# Reading a minibinder interface on an HPt domain

The target is an HPt domain-containing protein from Campylobacterota: MNNKIDLQTIADELDFDLEDVEMLVEVFLSEANKSLESLKKAVDANNLEDIFKYAHSIKGSASNLTLQEISNTAKKIEDNARKNSVFDYKTTFEILKQLIDNIKI

The starting design is a 70-residue minibinder: SDKEDMFVFLIQVIDYLFVELGVDEELLNLLEEIEEYFEEVDDEDYDNETGREFLRSLNKFRKEKLKENQ

A model of the two together, with the target as the first chain:
Amino acid sequence: MNNKIDLQTIADELDFDLEDVEMLVEVFLSEANKSLESLKKAVDANNLEDIFKYAHSIKGSASNLTLQEISNTAKKIEDNARKNSVFDYKTTFEILKQLIDNIKI
Amino acid sequence: SDKEDMFVFLIQVIDYLFVELGVDEELLNLLEEIEEYFEEVDDEDYDNETGREFLRSLNKFRKEKLKENQ
Repeated sequence: MNNKIDLQTIADELDFDLEDVEMLVEVFLSEANKSLESLKKAVDANNLEDIFKYAHSIKGSASNLTLQEISNTAKKIEDNARKNSVFDYKTTFEILKQLIDNIKI
Repeated sequence: SDKEDMFVFLIQVIDYLFVELGVDEELLNLLEEIEEYFEEVDDEDYDNETGREFLRSLNKFRKEKLKENQ
């Protein structure tokens, strides 16, 4: 449902053709899914250093493609891990994973 | 930093292109050019538009190679 609308907006914002954006999003998804696996393990282990690391990775790549909702959600995880604050990492991880899973090419 | 985030993404795109298109001399030259730029530029001097121009160069390379393979 969400993939075509976001892709054209990305293409317009970055001055890319739609086909170019489709490739870049596929690159993003491949790397983001690897980071999500690592982030899940870090959240399960309450490893704040790794939570920060893998959330930062997803935030950065999502931001490069103007995937704002994904970037903002990853940023929440990153910022709270950096501050060592009381935060529901598990619920927010599941939201982030669902947002990424909803991207269909 | 914006510089590091863009460099990592550029490398990911290049890796994708090596898998999609195989080892290619022009792609290796683009990789070298990108690596030299990001090694020399300071974070303060880095401009995200330059990173986007590298993405455009990679996209252009891909389009040309896919057209040749049709």

The site combines the target's hydrophobic Leu14, Phe16, Met23, Leu24, Val27 and Leu65 with polar Asn64 and acidic Asp17, Asp20, Glu26 and Glu31. The binder meets it with helix 1 (including positions 5 to 16) and helix 3 (including 52 to 64).

All structures and outcomes here are computed, and none has been tested experimentally. Each candidate is built from and compared with the reference, the best design so far.

## 1. Phe9 to Tyr, Tyr16 to Phe

Changing Phe9 to Tyr and Tyr16 to Phe gives a poorer predicted binder. Tyr9 hydrogen bonds to the backbone of target Leu24 but loses contact with Val27 and Asn64, while position 16 keeps its neighbors. A hydroxyl may be costly in the nonpolar surroundings of position 9, although either substitution could be responsible.

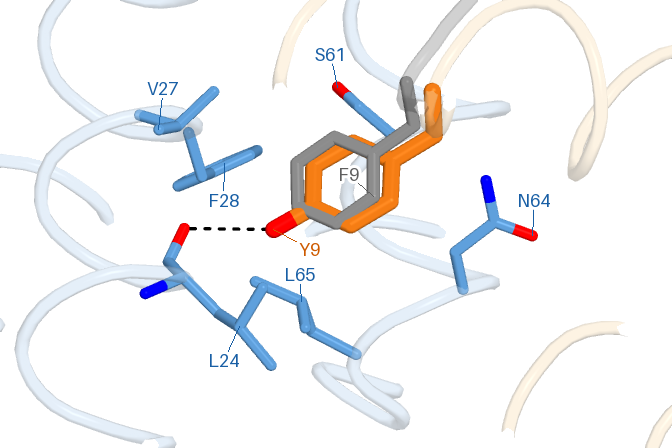
Phe9 to Tyr near target Leu24, Val27 and Leu65, with the old side chain gray, the new one orange and target residues blue. Each close-up shows one of several predicted models, with close polar atoms joined by dashes; a bond that most other predictions lack is treated as absent in the text.

## 2. Gln12 to Val

With Gln12 to Val, computed binding goes down sharply. Valine still lies against target Glu31, but the binder's neighboring Val13 loses target Val27. A short, branched, nonpolar side chain probably suits this acidic spot less well than glutamine.

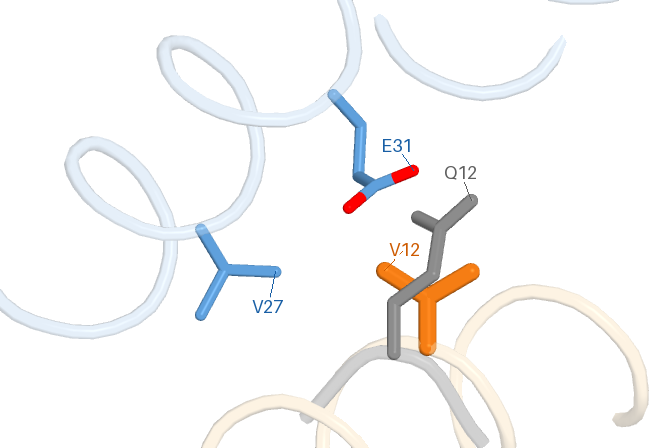
Gln12 to Val beside target Val27 and Glu31.

## 3. Tyr16 to Arg, Arg62 to Glu

The candidate carrying Tyr16 to Arg and Arg62 to Glu greatly underperforms in silico. Arg16 forms a salt bridge with target Glu26 but gives up Met23, which position 62 still touches. Lost ring packing and added negative charge near an acidic surface are both plausible costs.

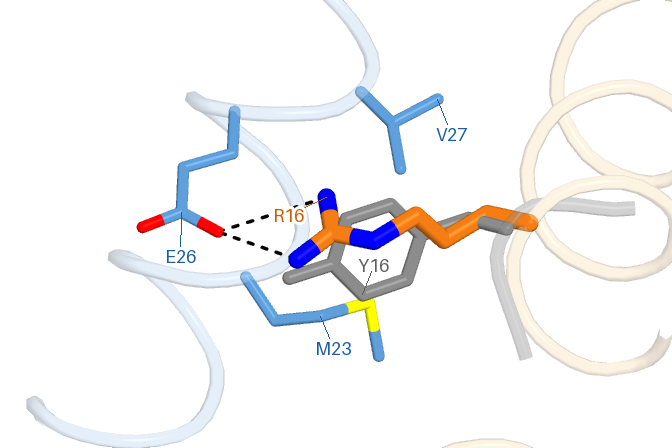
Tyr16 to Arg with target Met23, Glu26 and Val27.

## 4. Tyr16 to Ala, Lys63 to Arg

Pairing Tyr16 to Ala with Lys63 to Arg lowers computed binding. Tyrosine covers target Met23, Glu26 and Val27, whereas alanine only grazes Val27. Arg63 keeps the salt bridge to target Asp20 but loses Asp17. Either loss may matter.

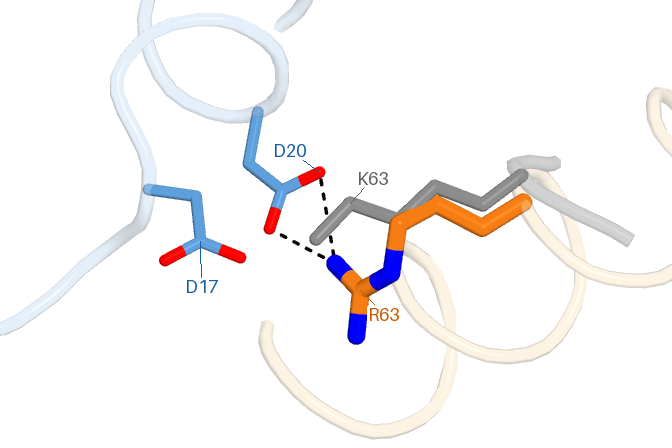
Lys63 to Arg near target Asp17 and Asp20.

## 5. Tyr16 to Leu, Asn59 to Leu

Tyr16 to Leu plus Asn59 to Leu makes a poorer predicted binder. Position 59 extends its reach from target Asp20 to Phe16, Met23 and Leu24. However, Leu16 retains only target Val27, and binder Val13 loses target Leu24. These losses may outweigh the new packing.

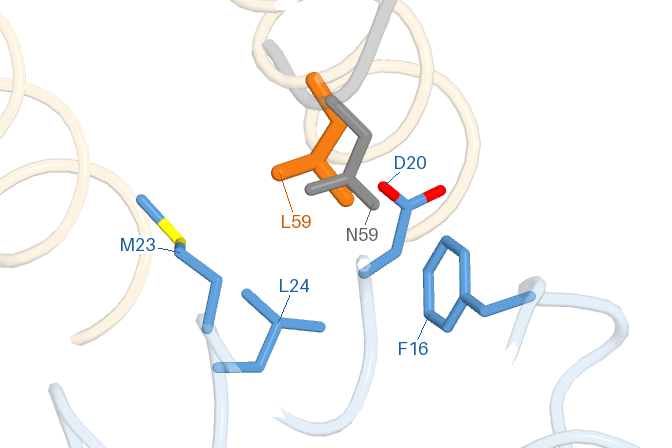
Asn59 to Leu among target Phe16, Asp20, Met23 and Leu24.

## 6. Arg52 to Tyr, Glu53 to Asp

With Arg52 to Tyr and Glu53 to Asp, computed binding goes up. Tyr52 preserves the contact with target Leu14 and adds a hydrogen bond to the backbone of Asn64. Position 53 has no lasting target contact before or after, so tyrosine is the likelier contributor, though this pair cannot establish that. Both substitutions enter the new reference.

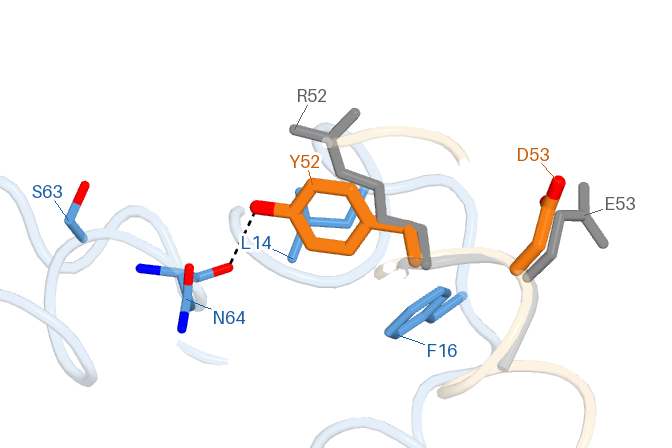
Arg52 to Tyr and Glu53 to Asp, with target Leu14, Phe16 and Asn64.

## 7. Met6 to Asn

Met6 to Asn produces a much poorer predicted binder. Both side chains merely brush target Asn64, so local contacts explain little. Elsewhere, binder Tyr16 loses its packing against target Glu26, and binder Tyr52 loses its hydrogen bond. Asparagine's low helix propensity might unsettle helix 1.

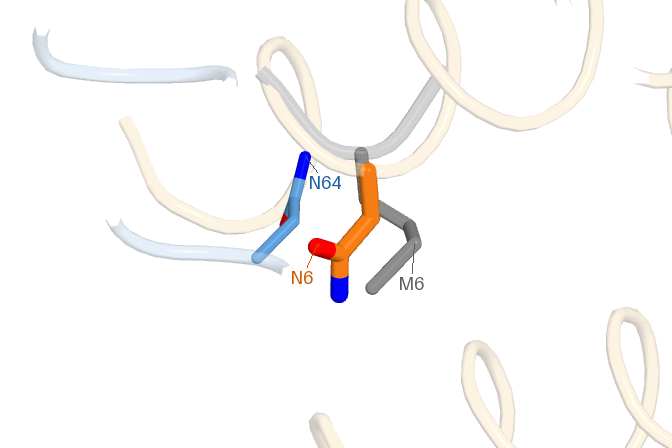
Met6 to Asn beside target Asn64.

## 8. Phe9 to Thr, Gln12 to Arg

After Phe9 to Thr and Gln12 to Arg, computed binding falls steeply. Thr9 hydrogen bonds to target Asn64, and Arg12 adds a salt bridge to target Glu31 and a hydrogen bond to Ser57. Yet the ring's packing against target Leu24, Val27 and Leu65 disappears, and binder Val13 also loses Leu24 and Val27. The polar gains apparently cannot replace hydrophobic burial.

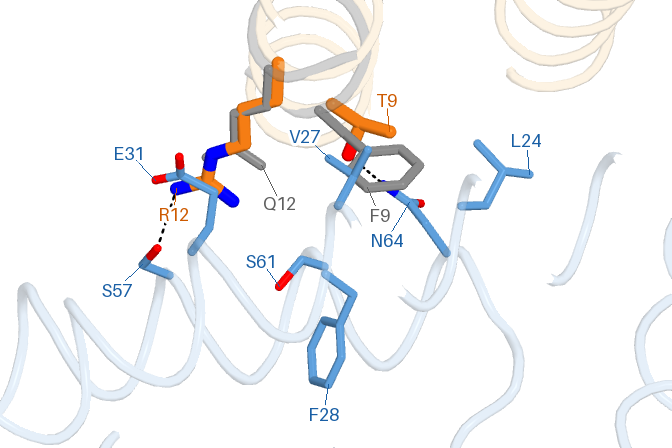
Phe9 to Thr and Gln12 to Arg near target Leu24, Val27, Glu31, Ser57 and Asn64.

## 9. Tyr52 to Arg, Lys63 to Arg

A candidate with Tyr52 to Arg and Lys63 to Arg underperforms in silico. Arg52 only skims target Leu14 and Phe16 and lacks the bond to Asn64, while Arg63 again misses target Asp17. Both changes could contribute.

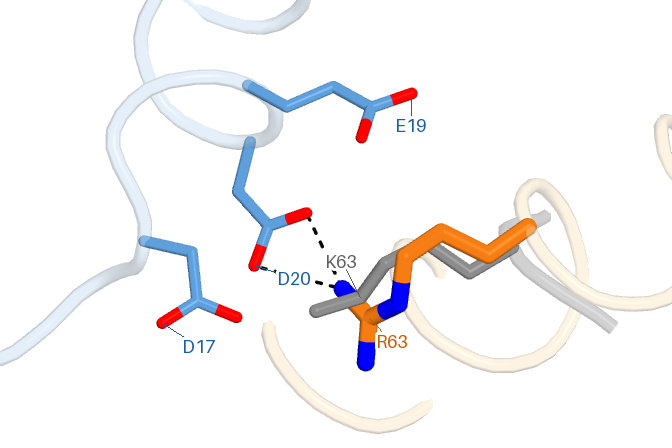
Lys63 to Arg with target Asp17, Glu19 and Asp20.

## 10. Arg56 to Met, Asn59 to Tyr

Arg56 to Met with Asn59 to Tyr yields a far poorer predicted binder. Met56 stays against target Phe16 but cannot donate arginine's hydrogen bond to the Leu14 backbone. Tyr59, despite its size, still contacts only target Asp20. Binder Lys63 also loses its bridge to Asp20, and binder Val13 loses target Val27, so the cause may be shared.

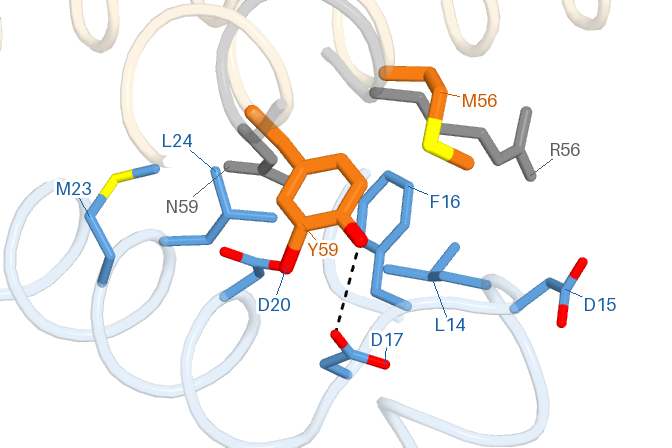
Arg56 to Met and Asn59 to Tyr near target Leu14, Phe16 and Asp20.

## 11. Phe9 to Tyr, Tyr16 to Asn

When Phe9 to Tyr accompanies Tyr16 to Asn, computed binding goes down. Tyr9 again trades target Val27 for a hydrogen bond to the Leu24 backbone. Asn16 keeps target Val27 but seems too short to reach Met23 and Glu26 as tyrosine does.

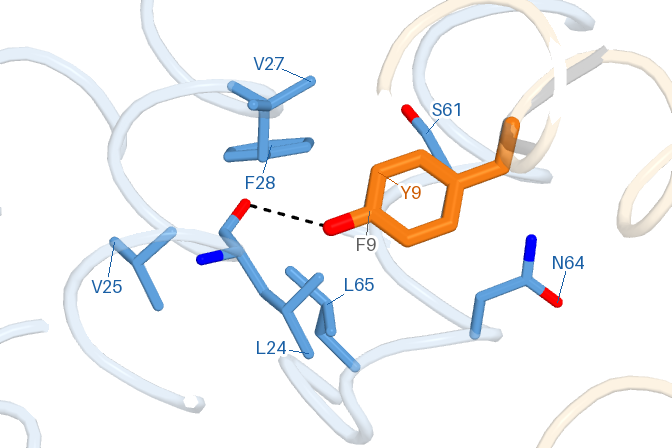
Phe9 to Tyr among target Leu24, Val27, Phe28 and Leu65.

## 12. Tyr52 to Glu, Lys63 to Ile

The combination of Tyr52 to Glu and Lys63 to Ile underperforms by a wide margin in silico. Its placement on the target is too uncertain to assign contacts. Chemically, it removes the ring that meets target Leu14 and the charge that pairs with Asp17 and Asp20.

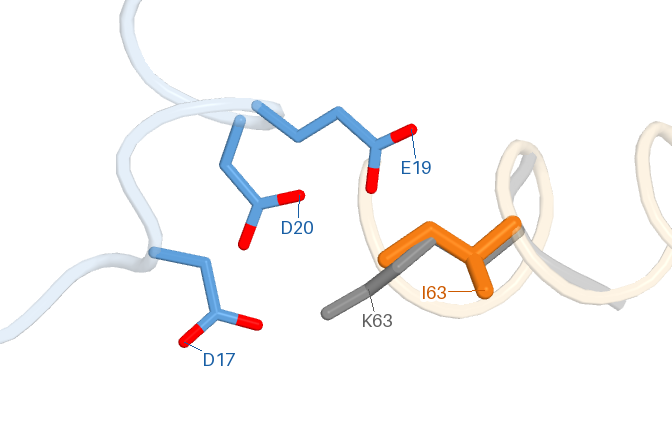
Lys63 to Ile, overlaid on the reference's pose, near target Asp17, Glu19 and Asp20.

## 13. Phe9 to Leu, Gln12 to Val

Phe9 to Leu and Gln12 to Val together make a much poorer predicted binder. Position 9 leaves target Leu24, Val27 and Leu65 for Ser61 and Asn64, while Val12 stays by target Glu31. Binder Val13 and Tyr16 also lose packing, and gains such as a salt bridge from binder Asp5 to target Lys59 do not compensate. Since Val12 is costly alone, leucine's share is unclear.

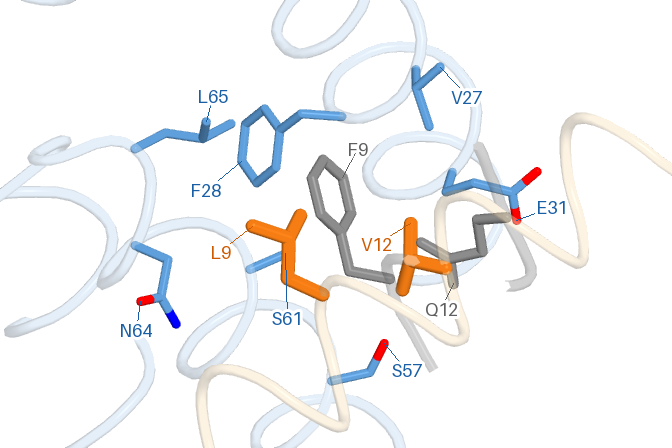
Phe9 to Leu and Gln12 to Val with target Val27, Glu31, Ser61 and Asn64.

## 14. Tyr52 to Asp

Tyr52 to Asp sends computed binding far down. Aspartate loses target Leu14 and the Asn64 backbone bond, making only glancing contact with Phe16. This lone substitution shows that position 52 matters in the predictions, plausibly through the ring's reach and packing.

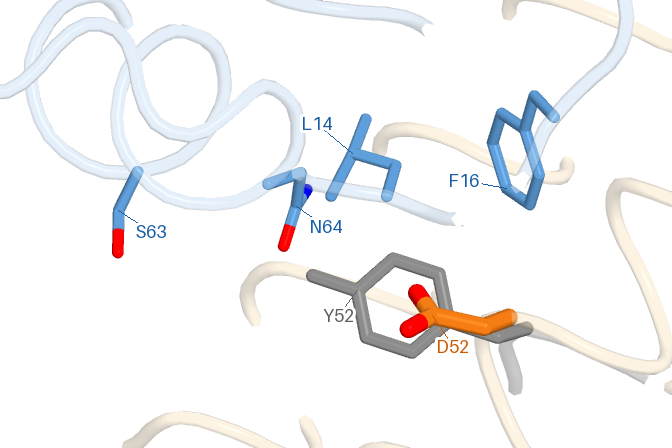
Tyr52 to Asp near target Leu14, Phe16 and Asn64.

## 15. Tyr52 to Glu

On its own, Tyr52 to Glu strongly underperforms in silico. Glutamate scarcely reaches target Leu14 and Phe16, and the bond to Asn64 is absent. A longer acid apparently remains a poor match for these nonpolar neighbors.

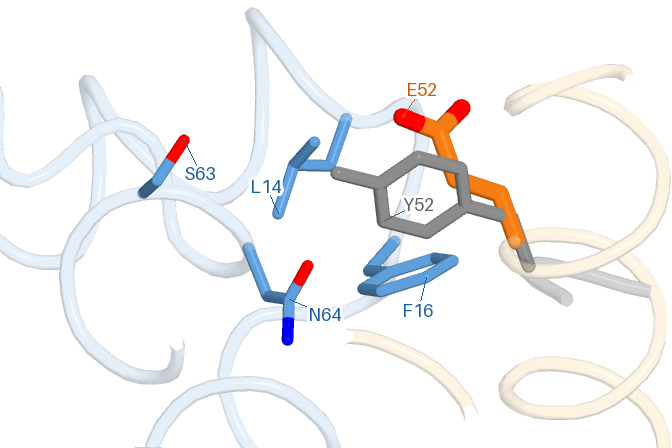
Tyr52 to Glu near target Leu14, Phe16 and Asn64.

## 16. Leu55 to Met, Arg62 to Lys

Introducing Leu55 to Met and Arg62 to Lys gives a poorer predicted binder. Position 55 still rests on target Phe16 and position 62 on target Met23, while binder Met6 gains packing against target Asn64. The contacts do not explain the decline.

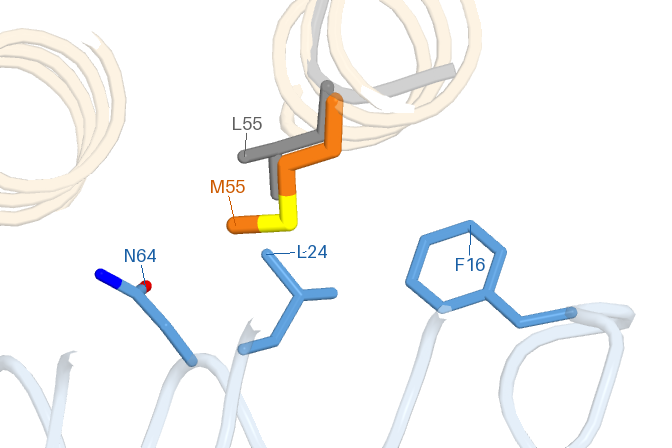
Leu55 to Met with target Phe16, Leu24 and Asn64.

## 17. Asn59 to Phe

Asn59 to Phe outperforms the reference in silico and is carried forward. Where asparagine meets only target Asp20, phenylalanine also covers Phe16, Met23 and Leu24. Binder Tyr52 gains target Phe16, binder Leu55 gains target Leu24, and binder Arg62 forms a salt bridge with target Glu19, although binder Val13 gives up Met23 and Leu24.

Hydrophobic burial probably helps. Leucine reaches the same residues in candidate 5, where losing Tyr16 may mask a benefit. Tyrosine does not make the added contacts in candidate 10, perhaps because of its hydroxyl or the accompanying substitution.

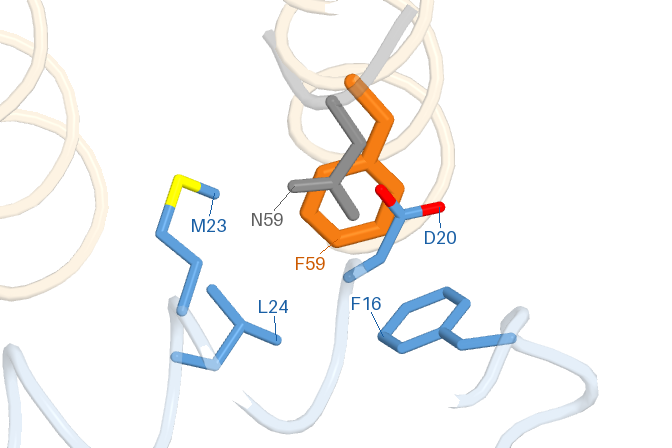
Asn59 to Phe among target Phe16, Asp20, Met23 and Leu24.

## 18. Glu64 to Lys

Changing binder Glu64 to Lys leaves computed binding essentially unchanged. Neither side chain steadily contacts the target, which probably explains why the charge reversal is tolerated. The reference keeps Glu64.

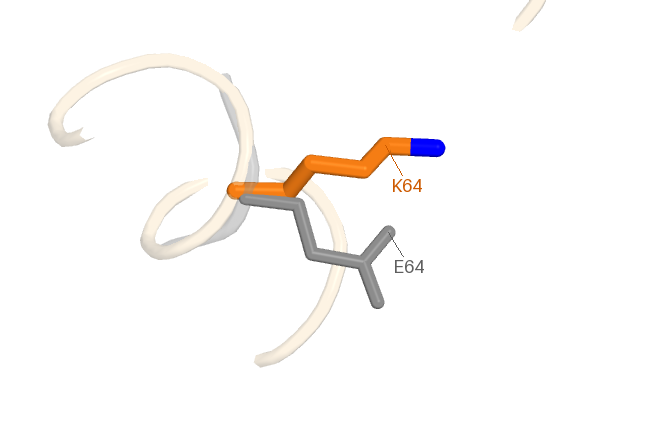
Binder Glu64 to Lys, with no target residue near enough to show.

## What the predictions favor

The best design carries Arg52 to Tyr, Glu53 to Asp and Asn59 to Phe. It is a far better predicted binder than the start, with a confidently modelled interface.

Final sequence: SDKEDMFVFLIQVIDYLFVELGVDEELLNLLEEIEEYFEEVDDEDYDNETGYDFLRSLFKFRKEKLKENQ

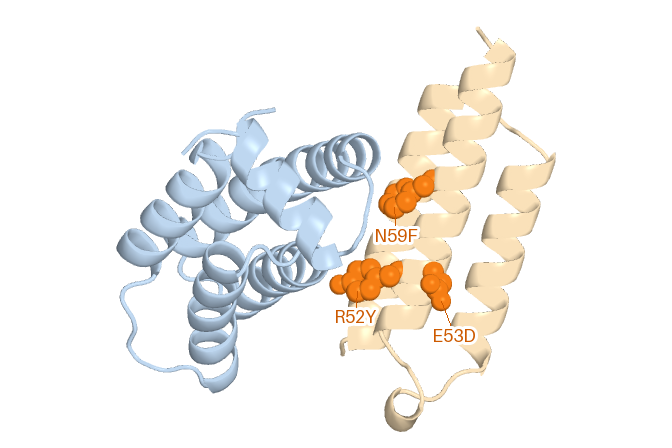
The final complex, with the target pale blue, the binder pale orange and side chains that differ from the start as orange spheres.

On binder helix 1, the predictions favor phenylalanine at 9 against target Leu24 and Leu65, glutamine over valine at 12 beside target Glu31, and tyrosine at 16 spanning target Met23, Glu26 and Val27. Methionine is preferred to asparagine at 6.

On helix 3, they favor aromatic side chains at 52 and 59: tyrosine to cover target Leu14 and Phe16 while bonding to the Asn64 backbone, and phenylalanine to cover target Phe16, Met23 and Leu24. Around these, binder Leu55 adds packing, Arg56 bonds to the target backbone, and Arg62 and Lys63 supply positive charge for target Asp17, Glu19 and Asp20. The preferences at 9, 16, 55, 56, 62 and 63 rest on paired substitutions and are less certain.

The predictions argue against acids at 52, against shrinking the rings at 9 and 16, and against gaining a hydrogen bond or salt bridge at the expense of their hydrophobic packing.